Reading a nanobody interface on a fungal Vta1/callose synthase N-terminal domain protein

The most distinctive residue of this site is a methionine, set on a helix of the target and exposed where a binder can reach it. Leucines, a valine and a tyrosine lie around it, glutamates line one edge, and a loop with a histidine borders another. A binder here has to cover a greasy surface while coping with polar, charged margins. The target is the Vta1/callose synthase N-terminal domain-containing protein from Sordariomyceta, and the binder is a nanobody. Structures and binding outcomes alike are computed from models of the two proteins together; nothing here is measured.

Target: MASQIPPKLKTADLTRFIIKAAQLEKAKPVISYWCEYWIVNQILSKGLHTGDAETLQYTTTLMEKLERV
Starting design: EVQLVESGGGLVQPGGSLRLSCAASGRTSSIKKYGWFRQAPGQEREFVALIFSMNDATDYSDSAKGRFTISRDNAKNTVYLQMNSLKPEDTGVYFCAASRRYSGPYDYWGQGTQVTVSS

Co-folded model of the target and the binder:
Amino acid sequence: MASQIPPKLKTADLTRFIIKAAQLEKAKPVISYWCEYWIVNQILSKGLHTGDAETLQYTTTLMEKLERV
Amino acid sequence: EVQLVESGGGLVQPGGSLRLSCAASGRTSSIKKYGWFRQAPGQEREFVALIFSMNDATDYSDSAKGRFTISRDNAKNTVYLQMNSLKPEDTGVYFCAASRRYSGPYDYWGQGTQVTVSS
């Protein structure tokens, strides 16, 4: 999971939040969900997905995951 | 069972503007993204713009960025493509597309509307 974080998200300092949400997923699933939702909104509002296929794919995969919860 | 019908294409001079519309009908509540694609004769269909239903976030091809704007009107189930500063290279058939997923290919396609940019 951490090795799949797009470079653009690492540069934007989102890695620590992504890792934290993953660490919380089993014990605090509601908190983890909202962290991931916040992460999606950070990516989209800052336009980090634009012009970058890897980041777009990551973001849409995460959006799909959040729809299932 | 989603139907997409494009309109608004036509002949326009270089530097001009057009607004394309895509009327969606059927089970549109399941749609997660809409997109615009275009195809010039003898070329593959290429991505132009997308919009996500979640928060209306958008993405554009390099050729569209700064000139084209995708938008939605949920009350009318309609997606728009505002095209400004048109160039002859923008000539082609423009297709509206929709998907029930945020990722992956598009499930539904319109029949297309012709845009011709010529002096």

Numbering runs sequentially along each chain. The methionine is the target's Met63. In the starting model, the binder's Phe52 and Met54, both in CDR2, pack against it, as does Tyr102 in CDR3. Lys32 in CDR1 forms a salt bridge with the target's Glu67.

Q: The first mutant carries one substitution in CDR1 of the starting design, Tyr34 to Phe, which removes a hydroxyl and keeps the ring. What happens to predicted binding?

A: It stays about the same, so the starting design remains the best design so far. Neither Tyr34 nor Phe34 has a steady contact with the target. The hydroxyl probably matters little because it meets nothing there.

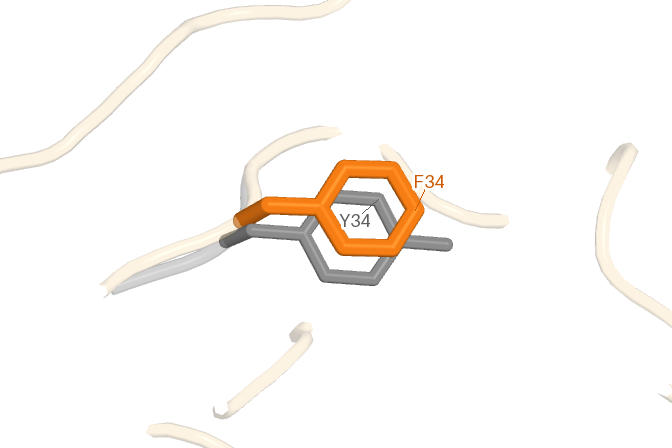
Close-up of Tyr34 to Phe, with the old side chain in gray and the new one in orange; target residues would be blue, but none is close enough to be drawn. The close-ups each come from a single predicted structure, whose polar contacts are dashed; some don't hold up in repeat predictions, and the text doesn't count them.

Q: The next mutant of the starting design has three substitutions: Phe52 to His and Thr58 to Val in CDR2, and Arg101 to Thr in CDR3. Does the interface tolerate them?

A: Predicted binding is much weaker, and none is kept. In the starting design, Phe52 packs on the target's Leu56, Thr60 and Met63, Thr58 makes a backbone hydrogen bond to His49, and Arg101 only grazes Glu64. The mutant's modeled placement is too uncertain to compare contacts. Histidine is more polar than phenylalanine and may suit the greasy patch less well, but the three changes cannot be separated.

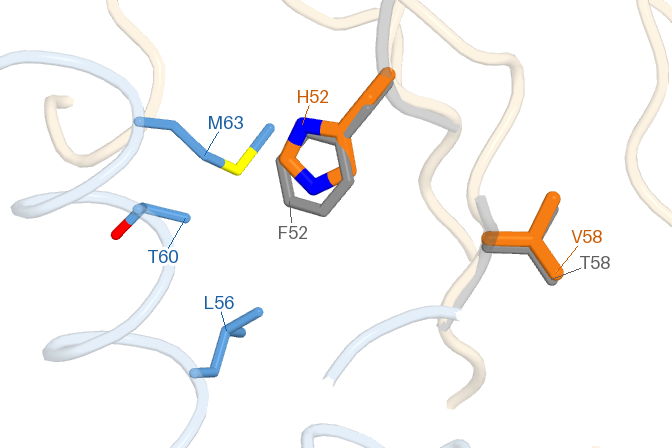
Close-up of Phe52 to His and Thr58 to Val, laid onto the earlier design's pose, with the target's Leu56, Thr60 and Met63.

Q: Another mutant of the starting design combines Asp59 to Phe in CDR2 with Arg101 to Lys and Tyr102 to Ile in CDR3. Is the added greasy character useful?

A: The trio is predicted to impair binding severely, so the starting design stands. Asp59 had packed on the target's Thr50 and hydrogen-bonded to the backbone of Gly51. Tyr102 had packed on Thr60, Met63 and Glu67, with a backbone hydrogen bond to Glu64. No reliable pose shows what replaces these contacts. Isoleucine lacks tyrosine's ring and hydroxyl, a possible part of the loss, though the blame is shared among three edits.

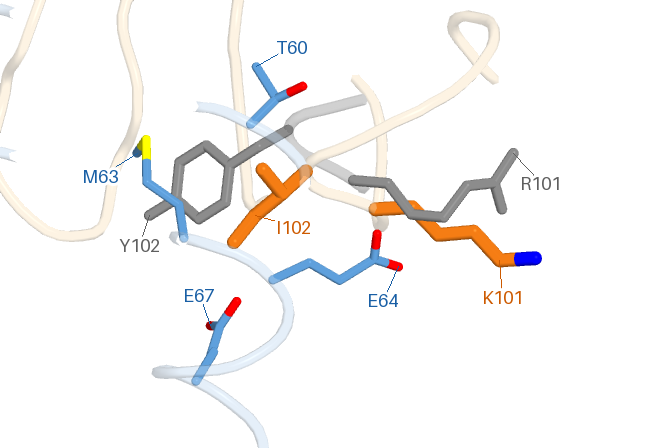
Close-up of Tyr102 to Ile and Arg101 to Lys, with the target's Thr60, Met63, Glu64 and Glu67.

Q: Now a single CDR2 substitution in the starting design, Ala57 to Gly, trims a methyl group. Better or worse?

A: Predicted binding is stronger, and Gly57 is carried forward in the new best design so far. Ala57 packed on the target's Leu44, which Gly57 merely brushes. Elsewhere, Met54 gains contact with Glu67 and Asp59 now packs on His49. In exchange, Phe52 loses Leu56, Ser103 loses Thr60, and Asp59 gives up its hydrogen bond to Gly51. The smaller residue may let the loop settle differently, but the mixed gains and losses do not prove it.

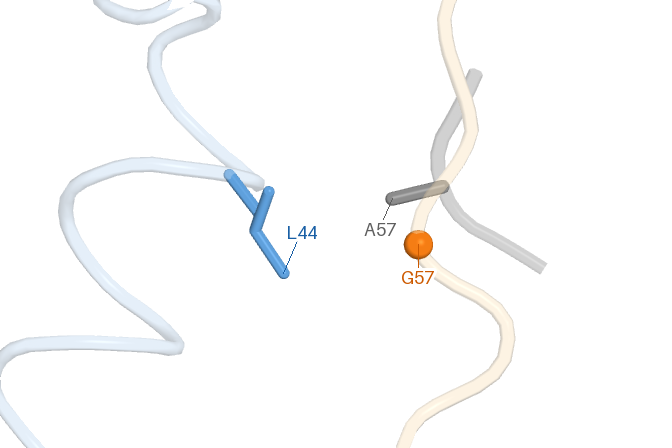
Close-up of Ala57 to Gly, with the target's Leu44.

Q: On the Gly57 design, a mutant takes Phe52 to Pro and Asp59 to Asn in CDR2, plus Arg101 to Lys in CDR3. How does it compare?

A: It is predicted to weaken binding greatly, and the Gly57 design is retained. There, Phe52 packs on the target's Leu44, Thr60 and Met63, Asp59 sits against His49, and Arg101 lightly touches Glu64. The mutant's pose is not dependable. Proline has no aromatic ring to offer that surface, which may contribute, but this mutant alone cannot assign the loss.

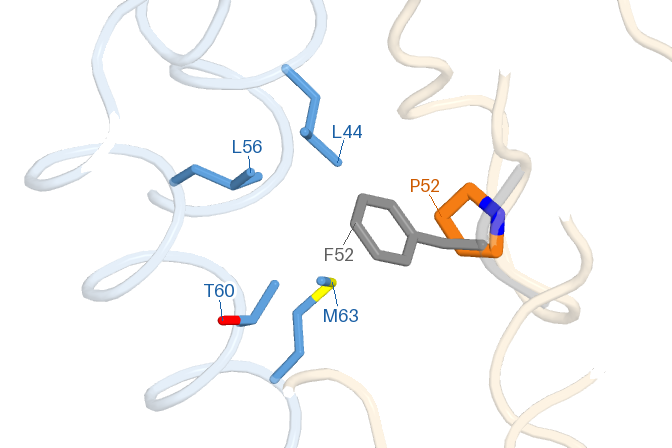
Close-up of Phe52 to Pro, laid onto the earlier design's pose, with the target's Leu44, Leu56, Thr60 and Met63.

Q: What if the Gly57 design changes only Thr58 to Ser, in CDR2, keeping the hydroxyl but losing a methyl?

A: Binding is predicted to be weaker, so Thr58 stays. The backbone hydrogen bond to the target's His49 is present both before and after. The listed contacts therefore do not explain the drop; the missing methyl is the only chemical difference, and its role is unclear.

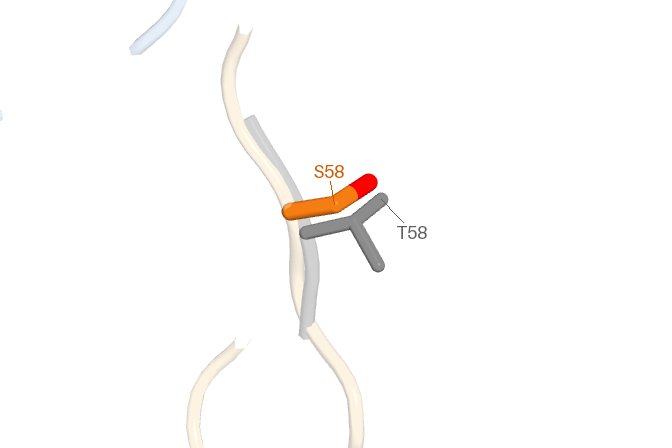
Close-up of Thr58 to Ser, with no target residue close enough to be drawn.

Q: Three CDR2 substitutions come next on the Gly57 design: Asn55 to Ser, Gly57 to Ile and Asp59 to Ser. What do they do together?

A: Predicted binding is far weaker, and all three are dropped. Asn55 had only light contact with the target's Val40, Asn41, Leu44 and Met63, Gly57 brushed Leu44, and Asp59 packed on His49. The new arrangement is too uncertain to read. Isoleucine is much bulkier than glycine and may fit poorly, but it is one change among three.

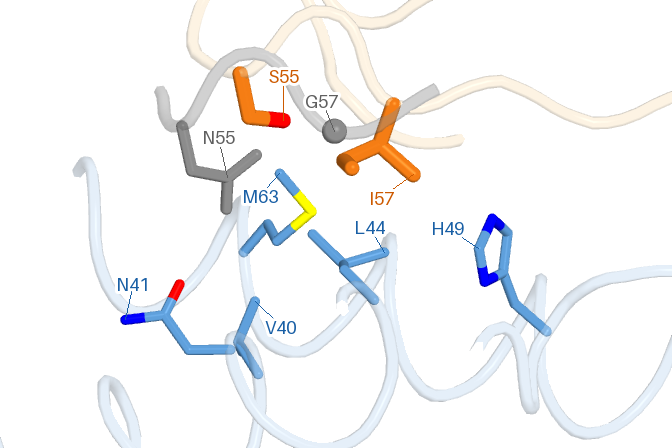
Close-up of Gly57 to Ile and Asn55 to Ser, with the target's Val40, Asn41, Leu44, His49 and Met63.

Q: Asp59 to Asn now appears alone on the Gly57 design, removing a negative charge at nearly constant size. Does the charge matter?

A: Predicted binding is essentially unchanged, and the best design so far keeps Asp59. Both residues pack on the target's His49. The similar size and preserved contact suggest that the charge itself adds little here.

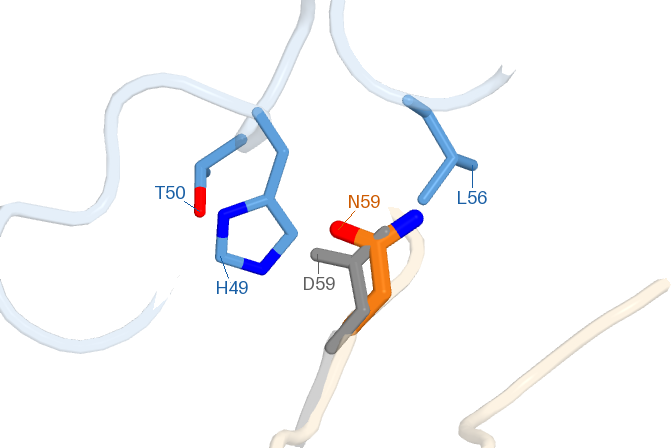
Close-up of Asp59 to Asn, with the target's His49, Thr50 and Leu56.

Q: A further mutant of the Gly57 design joins Asn55 to Leu in CDR2 with Ser99 to Gly and Arg101 to Gly in CDR3. Which way does it go?

A: The combination is predicted to boost binding strongly, and all three substitutions join Gly57 in the new best design so far. Where Asn55 touched its neighbors lightly, Leu55 packs on the target's Tyr37, Val40, Asn41 and Leu44. Position 99 has no steady contact before or after, and position 101 only skims Glu64 either way. Ser103 gains a backbone hydrogen bond to Glu64. A greasy leucine suits this greasy pocket, so it is a plausible contributor, but the two glycines arrived with it.

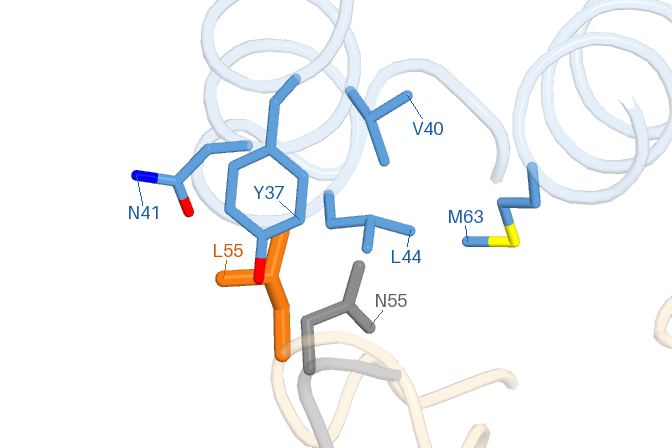
Close-up of Asn55 to Leu, with the target's Tyr37, Val40, Asn41, Leu44 and Met63.

Q: From that design, a mutant changes Leu55 back to Asn and Asp56 to Gly in CDR2, and Gly101 back to Arg in CDR3, leaving Gly99 in place. What follows?

A: Predicted binding is much weaker, so Leu55, Asp56 and Gly101 remain. Asn55 makes a hydrogen bond to the target's Asn41 in place of leucine's broad packing. Position 56 has no steady contact in either version, and position 101 still just grazes Glu64. Losing greasy contact at 55 is a likely factor, though the other two edits could contribute.

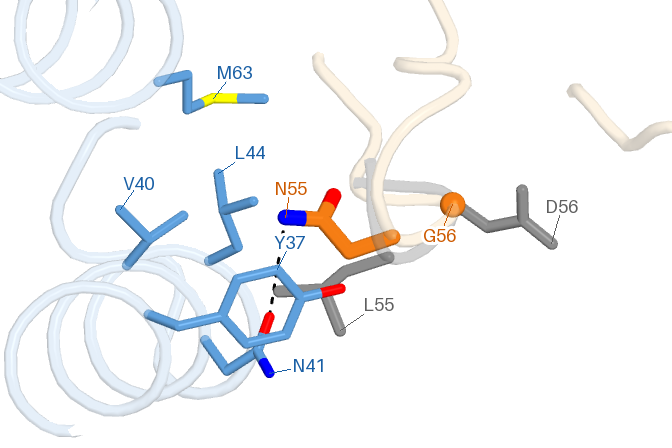
Close-up of Leu55 to Asn and Asp56 to Gly, with the target's Tyr37, Val40, Asn41, Leu44 and Met63.

Q: Thr58 to Asn and Asp59 to Glu in CDR2 now accompany Tyr102 to Lys in CDR3. Could a positive charge suit the glutamates near position 102?

A: The mutant is predicted to diminish binding sharply, and nothing is carried forward. In the best design so far, Tyr102 packs on the target's Thr60, Met63, Glu64 and Glu67, with a hydrogen bond to Glu67 and a backbone one to Glu64. The replacement has no trustworthy pose. Lysine offers charge but no aromatic ring, which may be a poor trade, although positions 58 and 59 changed too.

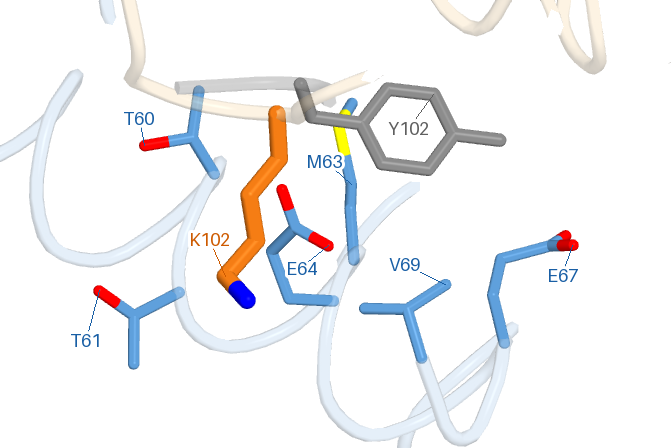
Close-up of Tyr102 to Lys, laid onto the earlier design's pose, with the target's Thr60, Thr61, Met63, Glu64, Glu67 and Val69.

Q: Phe52 to Lys, in CDR2, is the only substitution in the next mutant. Can a long charged chain stand in for the ring?

A: Predicted binding is far weaker, and Phe52 stays. It packs on the target's Leu44, Thr60 and Met63, while Lys52 gets no confident placement. A charged side chain is probably ill suited to the greasy leucine and methionine.

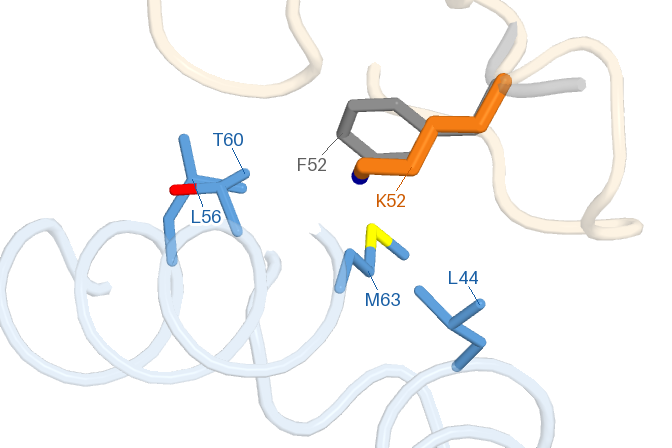
Close-up of Phe52 to Lys, laid onto the earlier design's pose, with the target's Leu44, Leu56, Thr60 and Met63.

Q: What about Met54 to Val alone, which keeps CDR2 greasy but shortens the side chain?

A: This substitution is predicted to weaken binding greatly, so Met54 is retained. Methionine packs on the target's Tyr37, Met63 and Glu67; valine touches only Met63, and lightly. Leu55 also loses Val40, and Asp59 loses His49. The shorter chain probably cannot cover the same surface.

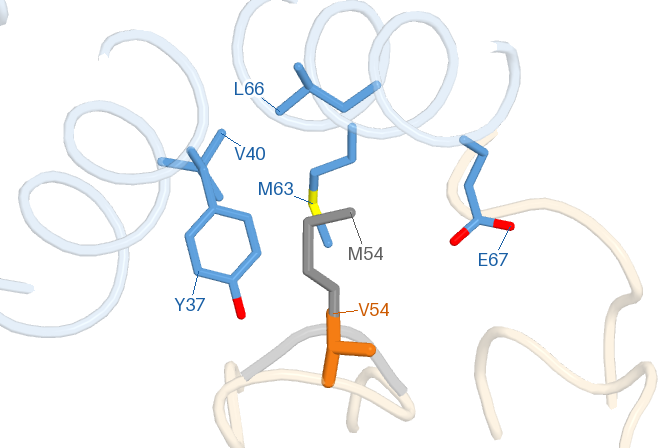
Close-up of Met54 to Val, with the target's Tyr37, Val40, Met63, Leu66 and Glu67.

Q: Gly57 to Asp in CDR2 is combined with Gly101 to Asp and Tyr102 to Phe in CDR3. How does the best design so far take these changes?

A: Badly: predicted binding is much weaker, and the design is left as it was. Gly57 brushes the target's Leu44, Gly101 brushes Glu64, and Tyr102 holds its packing and hydrogen bonds around Glu64 and Glu67. The mutant's contacts cannot be read with confidence. A new negative charge at 101, near Glu64, could be repulsive, but no single edit can be blamed.

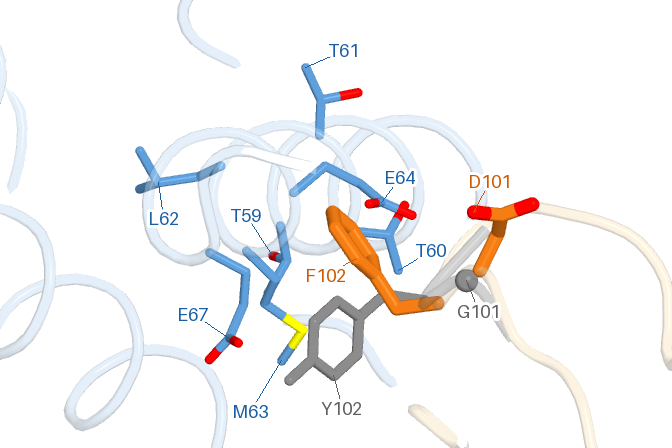
Close-up of Tyr102 to Phe and Gly101 to Asp, laid onto the earlier design's pose, with the target's Thr59, Thr60, Thr61, Leu62, Met63, Glu64 and Glu67.

Q: Tyr102 to Phe returns, this time with Phe52 to Gly and Asp59 to Glu in CDR2. Is the result different?

A: No, binding is again predicted to be severely impaired, and the mutant is set aside. Phe52 had covered the target's Leu44, Thr60 and Met63, Asp59 had packed on His49, and Tyr102 had bonded to Glu67. No dependable pose replaces them. Glycine removes the whole ring at 52, a likely cost, but the share due to each edit is unknown.

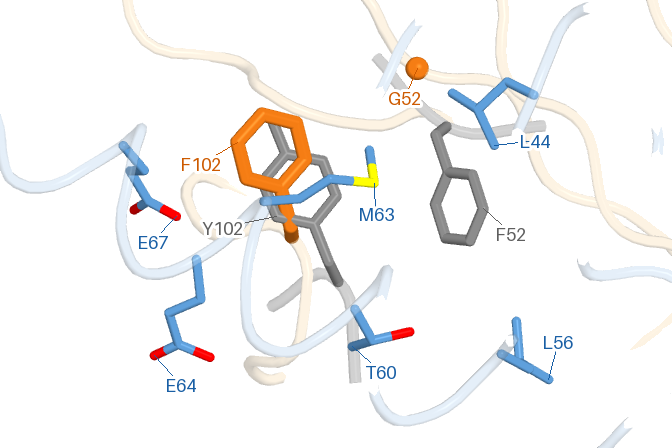
Close-up of Tyr102 to Phe and Phe52 to Gly, with the target's Leu44, Leu56, Thr60, Met63, Glu64 and Glu67.

Q: Gly57 to Ala in CDR2 joins Gly99 to Ser and Gly101 to Ser in CDR3. Do these small residues change much?

A: Predicted binding is weaker, so all three glycines stay. Ala57 regains packing on the target's Leu44, and Asp59 a hydrogen bond to the backbone of Gly51. Phe52 trades Leu44 for Leu56, Met54 trades Glu67 for Leu44, and Leu55 loses Tyr37. Positions 99 and 101 show no real change in contact. This reshuffling does not clearly explain the loss or single out an edit.

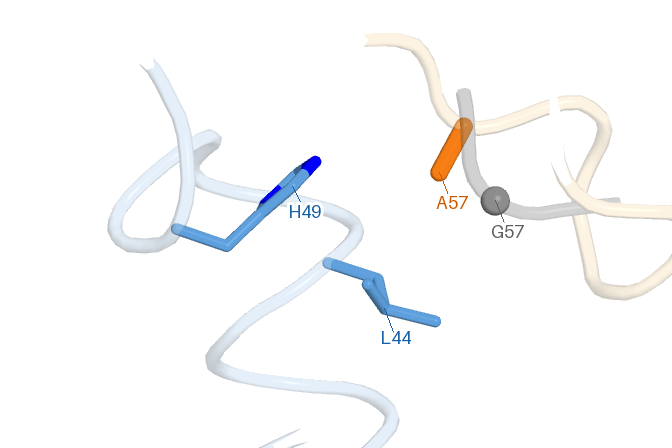
Close-up of Gly57 to Ala, with the target's Leu44 and His49.

Q: Lys32 to Ser, in CDR1, is a lone substitution that removes a positive charge. How much does predicted binding depend on it?

A: Very little: it comes out about the same, and the best design so far keeps Lys32. The salt bridge with the target's Glu67 disappears, and Ser32 has no steady contact. Ser103 gains a hydrogen bond to Thr60, which may offset part of the loss.

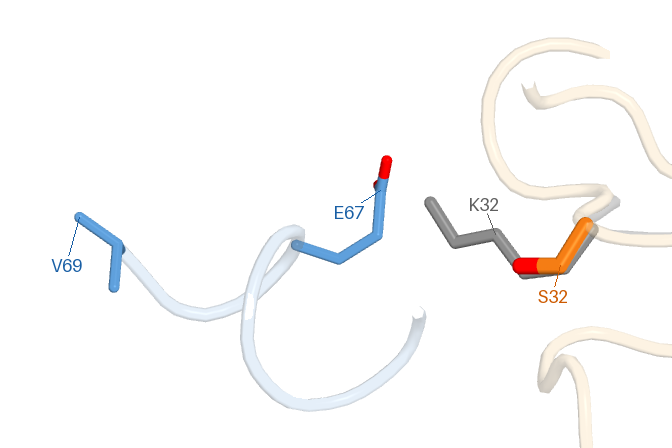
Close-up of Lys32 to Ser, with the target's Glu67 and Val69.

Q: Phe52 to Tyr, again a single CDR2 substitution, keeps the ring and adds a hydroxyl. Is that acceptable?

A: Predicted binding is about level, so Phe52 is kept. Tyr52 still packs on the target's Leu44 and Met63 but not Thr60. Asp59 loses His49, and Ser103 loses its backbone hydrogen bond to Glu64. The retained aromatic ring probably preserves what matters most at 52.

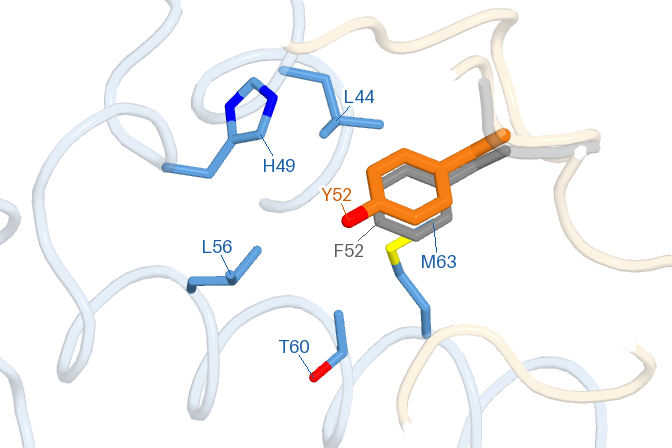
Close-up of Phe52 to Tyr, with the target's Leu44, His49, Leu56, Thr60 and Met63.

Q: Gly57 to Tyr in CDR2 appears with Tyr102 to Phe and Ser103 to Asn in CDR3. What does this mutant do?

A: It is predicted to weaken binding greatly, and none of its changes is adopted. Gly57 had just brushed the target's Leu44, Tyr102 had packed and hydrogen-bonded near Glu64 and Glu67, and Ser103 had made a backbone hydrogen bond to Glu64. The new pose is unreliable. A large ring in place of glycine may crowd the site, but the effects remain entangled.

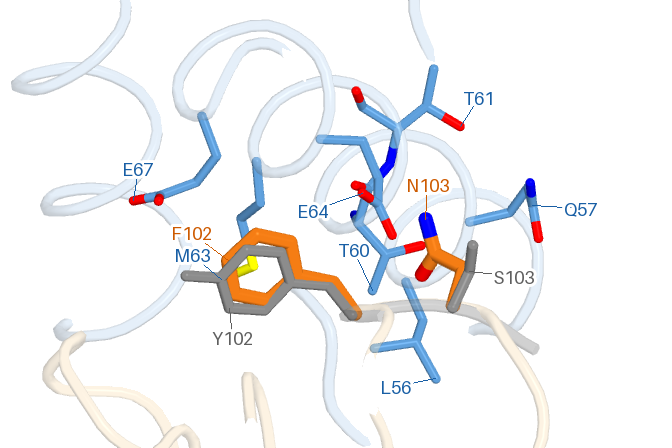
Close-up of Tyr102 to Phe and Ser103 to Asn, laid onto the earlier design's pose, with the target's Leu56, Gln57, Thr60, Thr61, Met63, Glu64 and Glu67.

The best design overall is therefore the one with Asn55 to Leu, Ala57 to Gly, Ser99 to Gly and Arg101 to Gly. Its predicted binding is much stronger than that of the starting design.

Final design: EVQLVESGGGLVQPGGSLRLSCAASGRTSSIKKYGWFRQAPGQEREFVALIFSMLDGTDYSDSAKGRFTISRDNAKNTVYLQMNSLKPEDTGVYFCAAGRGYSGPYDYWGQGTQVTVSS

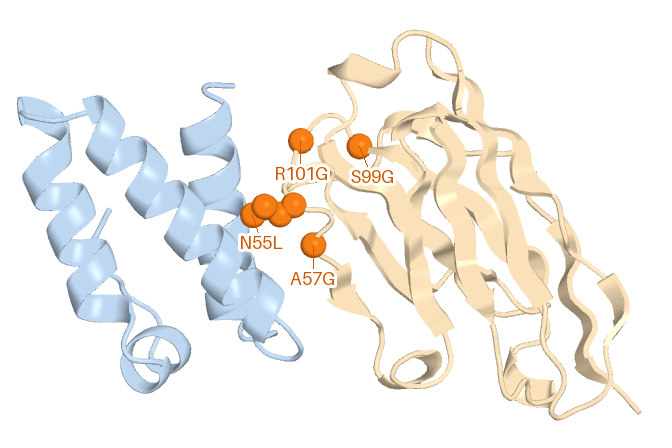
The whole final complex, with the target in pale blue, the binder in pale orange, and the side chains that differ from the start as orange spheres.

What does this target want from a binder? The predictions favor a greasy CDR2 set against the target's Tyr37, Val40, Leu44 and Met63. Position 52 wants an aromatic residue: phenylalanine and tyrosine score alike, lysine alone is much worse, and histidine, proline and glycine appear only in weakened combinations. Position 54 wants the length of methionine, since valine falls well short. Leucine looks favorable at 55, though it arrived with two CDR3 glycines whose share is unresolved.

Position 57 favors glycine over alanine, and every mutant with something larger there is weaker, always in company. Threonine is preferred to serine at 58, for reasons the contacts do not show. At 59, aspartate and asparagine serve equally well. In CDR3, tyrosine at 102 is the safest choice beside Glu64 and Glu67: every mutant that replaces it is much weaker, yet none changes it alone. The Lys32 salt bridge appears dispensable. What the predictions advise against most clearly is a charge at 52 or a shortened side chain at 54.